# Mutating a nanobody against RuvX

The target was the Holliday junction resolvase RuvX from Candidatus Verstraetearchaeota.

Target sequence: MRALCVSNPLKVLRNEFFDFVVIGLDPGRRTGIAILADGELIEAYTVSEDELEREIAKILEDYPTHLIVFRIGKGTVPEKAILQIKRDERAKVEFVHEARMELPTKYRIKGLPKDARSALIIALSGAVGRPS

Starting nanobody, numbered sequentially along the chain: QVQLVESGGGLVRTGGSLRLSCAASGSISSSNRYKWYRQAPGLQREWIATISSIGYPSYASSVEGRFTGSRENEETVYLYLNNLEPEDTAVYYCEVHDRGTGNDYWGQGTQVTVSS

Backbone model:
């Protein structure tokens, strides 16, 4: 698979409620973003600094779930974006150190921009489970 | 300036198949997301598929298992329509969100007509 690898694309197909969603953010002049829903990598991309707040709003709108966790790596995210996230009752913010790790095979995508790859590692750098 | 053009629509019999294409002209960011919609006469426009920047597809339940979305590159995506039914008759639209600019672009639509 050149740059497109999905372990189970049918899980992404559901316009249903996700158990939980994790967003990795790699701050910078271009912010890397990775989105995992129920453990599946849905998106990995970059946005400009000027578009980050609008993109966060779209993410909060597009992923129905009880729990959405934003893991934010080293660097600065605009305060307004943080407040936007915190206004959503489902959302949690975690500041994480990017783990030194090899990506599991199921998350390896050829040609992924460096900042998007870092955001994916940030998303994977902590554990968030459902309460049991 | 980006323009989207859908193509591949037409008249087919029940049980037939079509491949729709959505092509962007101009410069578009690799950080983009395509969506497919359709609108039947007298009904509201319905979301049917999304294709992420990394090519992950998602589908509305109404088309799941029959339609397949795919990405060729930043500028071109496809929607494969299989096992078509008369209820699939609609104008099919694509939309791209360019995350590099924050802009949304829509195509003009392509007509799909499924006859008995």
């Amino acid at each position: 698979m050149r740059a497109l690898c999905v372990s189970n694309p049918l899980k992404v197909l559901r316009n249903e409620f996700f158990d939980f969603v994790v967003i990795g953010l790699d701050p910078g002049r271009r912010t890397g973003i990775a989105i995992l829903a129920d453990g599946e990598l849905i998106e990995a991309y970059t946005v400009s600094e000027d578009e980050l707040e609008r993109e966060i709003a779209k993410i909060l709108e597009d992923y129905p779930t009880h729990l959405i966790v934003f893991r934010i790596g080293k660097g600065t995210v605009p305060e307004k974006a943080i407040l936007q996230i915190k206004r959503d009752e489902r959302a949690k913010v975690e500041f994480v150190h990017e783990a030194r790790m090899e990506l599991p095979t199921k998350y390896r995508i050829k040609g992924l921009p460096k900042d998007a790859r870092s955001a994916l590692i940030i998303a994977l750098s902590g554990a968030v489970g459902r309460p049991s | 300036q980006v323009q989207l053009v859908e193509s591949g629509g037409g008249l087919v019999r029940t049980g037939g198949s079509l491949r729709l294409s959505c092509a962007a002209s101009g410069s578009i960011s690799s950080s983009n997301r395509y969506k497919w919609y359709r609108q039947a006469p007298g009904l509201q426009r319905e979301w049917i598929a999304t294709i992420s920047s990394i090519g992950y597809p998602s589908y509305a339940s109404s088309v799941e298992g029959r339609f397949t979305g795919s990405r060729e590159n930043e500028e071109t995506v496809y929607l494969y329509l299989n096992n078509l039914e008369p209820e699939d008759t609609a104008v099919y639209y694509c939309e791209v969100h360019d995350r590099g600019t924050g802009n949304d672009y829509w195509g003009q639509g392509t007509q799909v007509t499924v006859s008995s």

Every structure and every effect on binding described here was computed, not measured.

## 1. Ser58Glu

Ser58Glu, in CDR2, left predicted binding essentially unchanged. The serine had no stable contact, whereas the glutamate lay against target Leu13. The pose shifted, however, and binder His97 and Arg99 lost their packing against target Lys58 and Glu55, respectively, perhaps offsetting the gain. The starting nanobody remained the template.

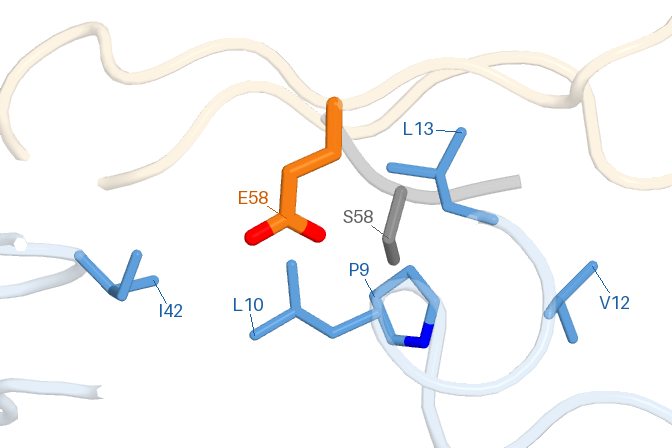
Ser58Glu near target Val12, Leu13 and Ile42, with the old side chain gray, the new one orange and target residues blue. Only one of the repeated predictions is pictured each time, with dashes for its possible hydrogen bonds; some don't hold up in repeat predictions, and the text doesn't count them.

## 2. Ser53Leu + Gly102Asp

Ser53Leu + Gly102Asp was predicted to impair binding severely, and no reliable pose emerged. Binder Ser53 had hydrogen-bonded to target Glu43 and the Ala44 backbone, while binder Gly102 grazed target Glu51 and Arg54. Losing the hydroxyl or placing an acid near Glu51 could each have been responsible.

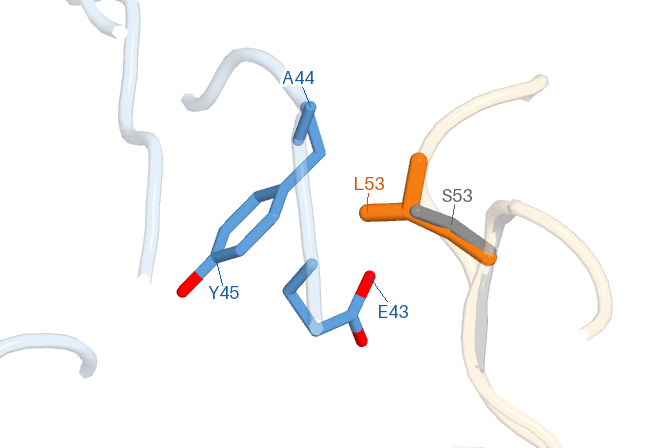
Ser53Leu, overlaid on the template pose, beside target Glu43, Ala44 and Tyr45.

## 3. Gly55Tyr

Gly55Tyr ranked far lower than the template and could not be placed with confidence. This CDR2 glycine had no persistent target contact, so lost contacts did not explain the result. The loop may have needed glycine's backbone freedom, or lacked room for a ring.

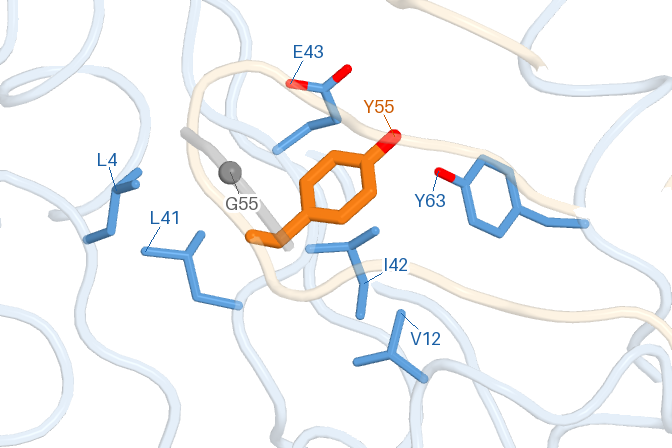
Gly55Tyr, overlaid on the template pose, near target Leu41, Ile42 and Glu43.

## 4. Ile54Thr + Asp104Leu

Ile54Thr + Asp104Leu was predicted to be strongly deleterious, leaving the pose uncertain. Binder Ile54 had rested against the target strand from Leu41 to Ala44 and against Ile109; binder Asp104 had no stable partner. The smaller, polar threonine probably covered this patch poorly, although neither mutation was tested alone.

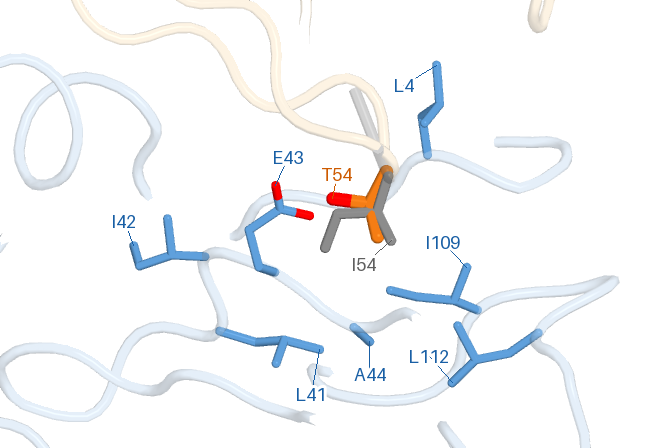
Ile54Thr, overlaid on the template pose, among target Leu41, Ile42 and Ile109.

## 5. Ile54Phe + Tyr56Phe

With Ile54Phe + Tyr56Phe, predicted binding was greatly reduced and no dependable complex was found. Both original side chains had touched target Ile42. Since phenylalanine is also hydrophobic, the result suggested a need for isoleucine's shape, tyrosine's hydroxyl, or both.

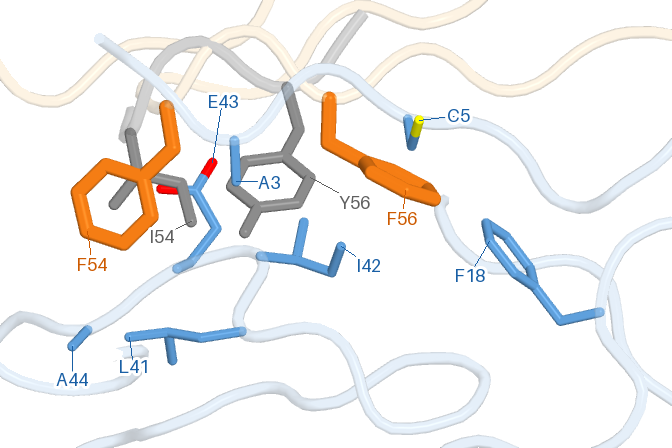
Ile54Phe + Tyr56Phe with target Phe18, Leu41 and Ile42.

## 6. Ser31Ile + Tyr56Asp

Ser31Ile + Tyr56Asp was far inferior by the score and gave no trustworthy pose. Binder Ser31, in CDR1, had contacted target Tyr45 and hydrogen-bonded to the Thr46 backbone. Isoleucine lacks a hydroxyl, and aspartate put a charge where a ring had met target Ile42; either could have been costly.

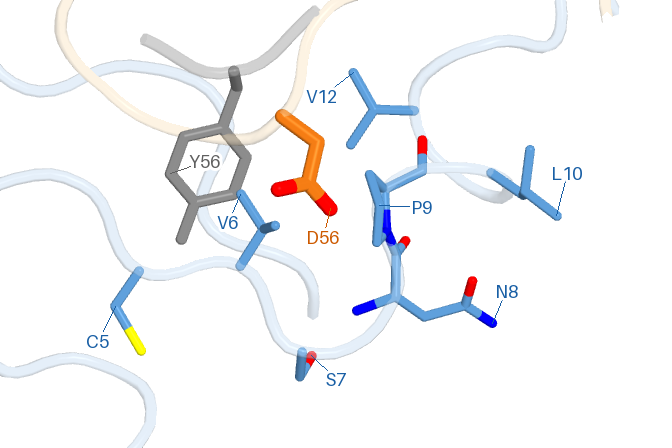
Tyr56Asp, overlaid on the template pose, near target Pro9, Leu10 and Val12.

## 7. His97Leu + Gly102Arg

The CDR3 candidate His97Leu + Gly102Arg ranked much lower, and its placement was unresolved. Binder His97 had lain against Lys58 on a target helix. Leucine may have suited this charged surface poorly, or the new arginine may have been repelled by target Arg54.

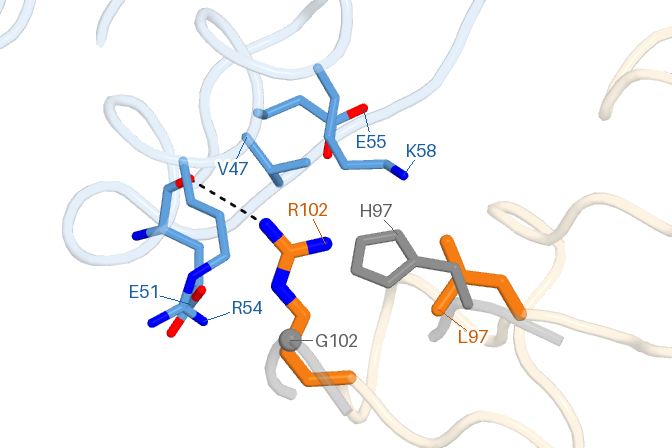
His97Leu + Gly102Arg with target Arg54, Glu55 and Lys58.

## 8. Ser52Gln + Ser58Tyr

Ser52Gln + Ser58Tyr was predicted to impair binding greatly, yielding no credible pose. Binder Ser52 had hydrogen-bonded to the backbone of target Ile42 and touched Glu43. Position 58 had already tolerated glutamate, so a glutamine too long for that close approach was a plausible, unproven cause.

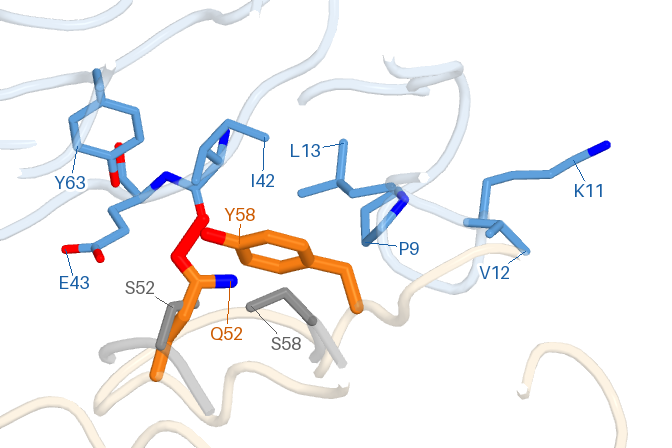
Ser52Gln + Ser58Tyr with target Leu13, Ile42 and Glu43.

## 9. Pro57Glu

Pro57Glu was predicted to improve binding, and this candidate became the template. Neither residue at this CDR2 position made a lasting target contact, but the pose moved. Binder Glu95 gained a salt bridge to target Lys58, and binder His97 a hydrogen bond to target Glu55. In exchange, binder Ser53 and Ile54 lost contact with target Ala44, and binder Ser31 its bond to target Thr46. The benefit appeared indirect, perhaps arising from release of proline's backbone constraint.

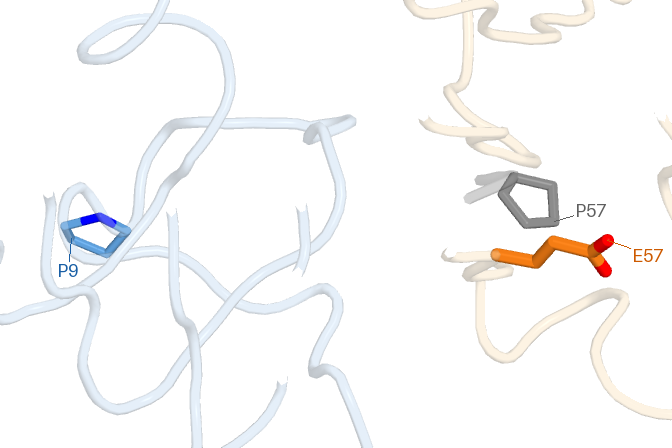
Pro57Glu with target Pro9.

## 10. Ser52Trp + Ser53Gly

Ser52Trp + Ser53Gly ranked far lower than the new template. The tryptophan reached target Phe18, Ile42, Glu43 and Tyr63, but the hydrogen bonds from binder positions 52 and 53 to target Ile42 and Glu43 disappeared. As the pose shifted, binder Ile54 also left target Ile109. Broader packing and new polar contacts elsewhere apparently could not replace the original fit to the strand.

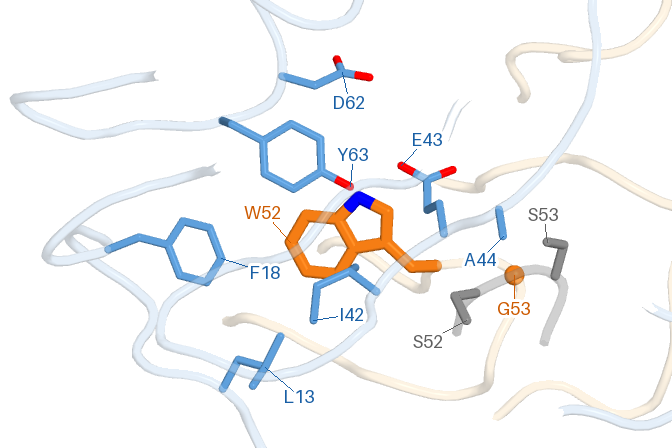
Ser52Trp + Ser53Gly with target Phe18, Ile42, Glu43 and Tyr63.

## 11. His97Tyr

His97Tyr was predicted to be beneficial and joined Pro57Glu in the template. Tyrosine kept the hydrogen bond to target Glu55 and the packing against Lys58, and also packed against Glu55. Its longer polar ring probably covered the helix better. In the adjusted pose, binder Lys35 paired with target Glu16 and the binder Arg99 backbone bonded to target Arg54, although binder Glu95 lost its salt bridge.

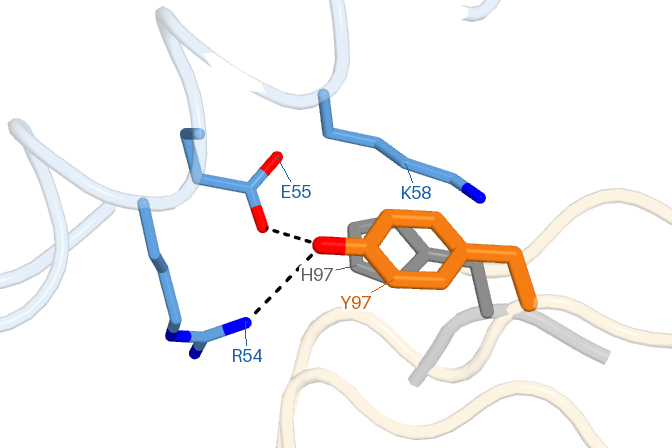
His97Tyr with target Arg54, Glu55 and Lys58.

## 12. Ser31Gly

Predicted binding was reduced by Ser31Gly. In this template the serine only brushed target Tyr45; glycine lost that contact, and binder Arg99 lost its hydrogen bond to the same tyrosine. The serine may thus have supported a neighboring interaction.

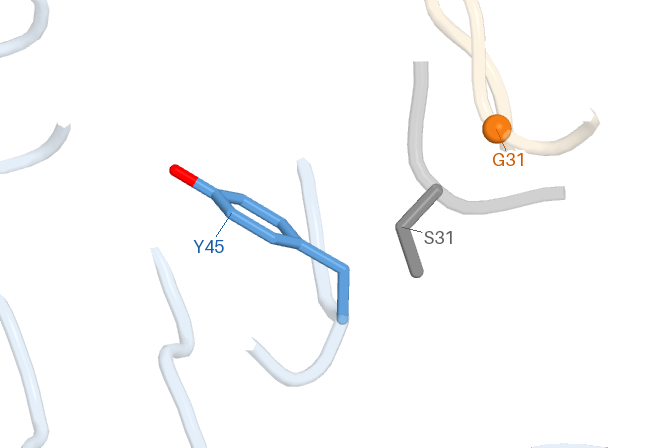
Ser31Gly with target Tyr45.

## 13. Tyr97Gln

Tyr97Gln was markedly inferior by the score, with no well-defined pose. Glutamine can form hydrogen bonds but offers no flat ring to lay against target Glu55 and Lys58. This single mutation suggested that polarity alone was insufficient here.

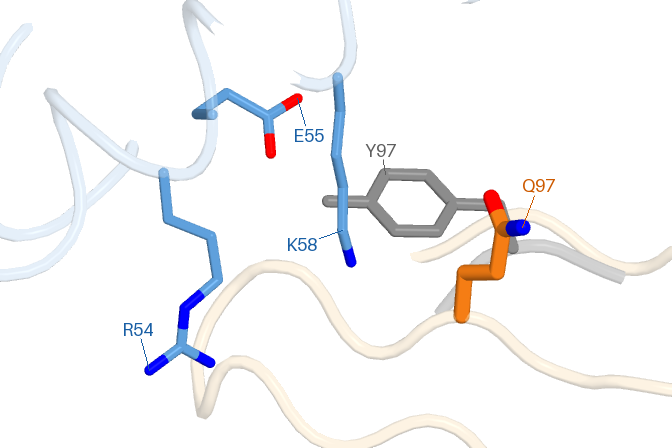
Tyr97Gln with target Arg54, Glu55 and Lys58.

## 14. Ser31Arg + Tyr97Ser

Ser31Arg + Tyr97Ser was predicted to be highly deleterious. The arginine packed against target Tyr45 and formed a salt bridge to Glu51, but binder Ser97 no longer engaged the helix. The pose changed, and binder Ser52 and Ser53 each lost a contact with target Glu43. Removal of the ring was the likelier cause, consistent with Tyr97Gln.

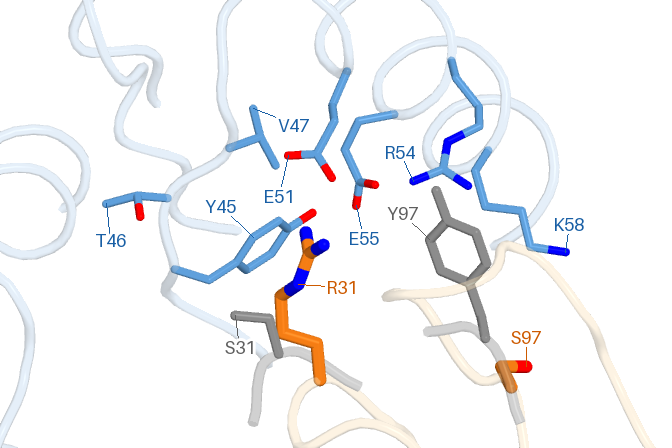
Ser31Arg + Tyr97Ser with target Tyr45, Glu51, Glu55 and Lys58.

## 15. Asp98Leu + Arg99Met

Asp98Leu + Arg99Met ranked higher and became the template. Binder position 98 had no regular target contact before or after. Methionine retained packing against target Glu43 and Tyr45 but gave up arginine's hydrogen bonds and its salt bridges to target Glu43 and Glu55. The pose shifted, and binder Arg33 gained a hydrogen bond to target Tyr63. These contacts did not readily explain the gain, and neither mutation could be credited alone.

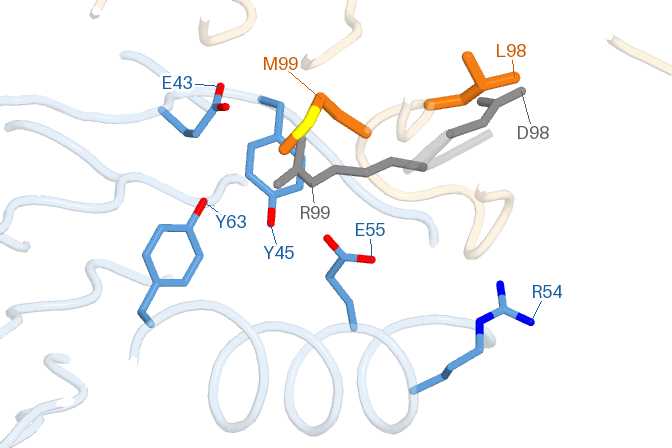
Asp98Leu + Arg99Met with target Glu43, Tyr45, Glu55 and Tyr63.

## 16. Met99His

Met99His was predicted to be roughly neutral, so the template kept methionine. Histidine touched target Tyr45 but not Glu43, binder Arg33 lost its bond to target Tyr63, and binder Asp104 approached the like-charged target Asp62. New hydrogen bonds from the binder Gly100 backbone to target Arg54 and Glu55 may have compensated.

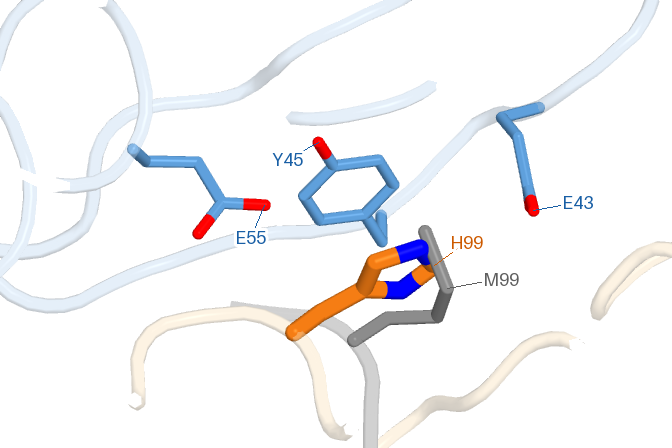
Met99His with target Glu43, Tyr45 and Glu55.

## What the predictions favored

The best design carried Pro57Glu + His97Tyr + Asp98Leu + Arg99Met. It ranked far higher than the starting nanobody, and its interface was predicted with confidence.

Final sequence: QVQLVESGGGLVRTGGSLRLSCAASGSISSSNRYKWYRQAPGLQREWIATISSIGYESYASSVEGRFTGSRENEETVYLYLNNLEPEDTAVYYCEVYLMGTGNDYWGQGTQVTVSS

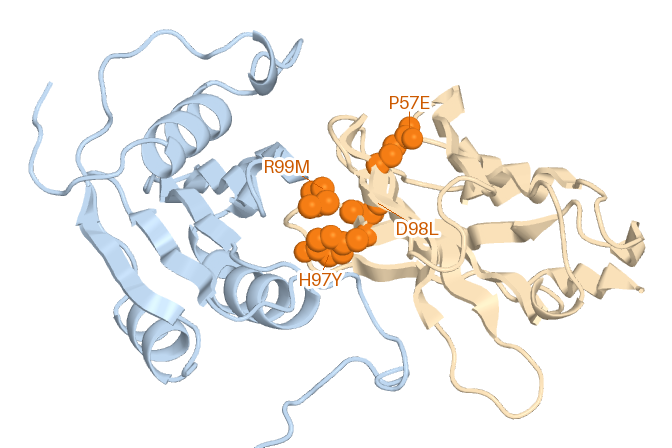
The final complex, with the target pale blue, the binder pale orange and the mutated side chains as orange spheres.

Along the target strand around Ile42 and Glu43, the predictions favored small hydrogen-bonding serines at binder positions 52 and 53, branched hydrophobic Ile54 and aromatic Tyr56, with Gly55 between them. At position 57, glutamate was preferred to proline.

Against target Glu55 and Lys58, they favored a hydrogen-bonding ring at binder position 97, tyrosine above histidine. Position 99 appeared to need packing against target Tyr45 more than a positive charge. Further modelled contacts, untested by isolated mutations, joined binder Trp47, Thr50 and Ser58 to the target loop around Glu16, binder Arg33 to target Asp62 and Tyr63, and binder Asp104 to target Lys58.

The predictions argued against tyrosine at binder position 55, glycine at 31 and loss of the ring at 97. On the weaker evidence of paired mutations, they also disfavored replacing binder Ser52, Ser53, Ile54 or Tyr56.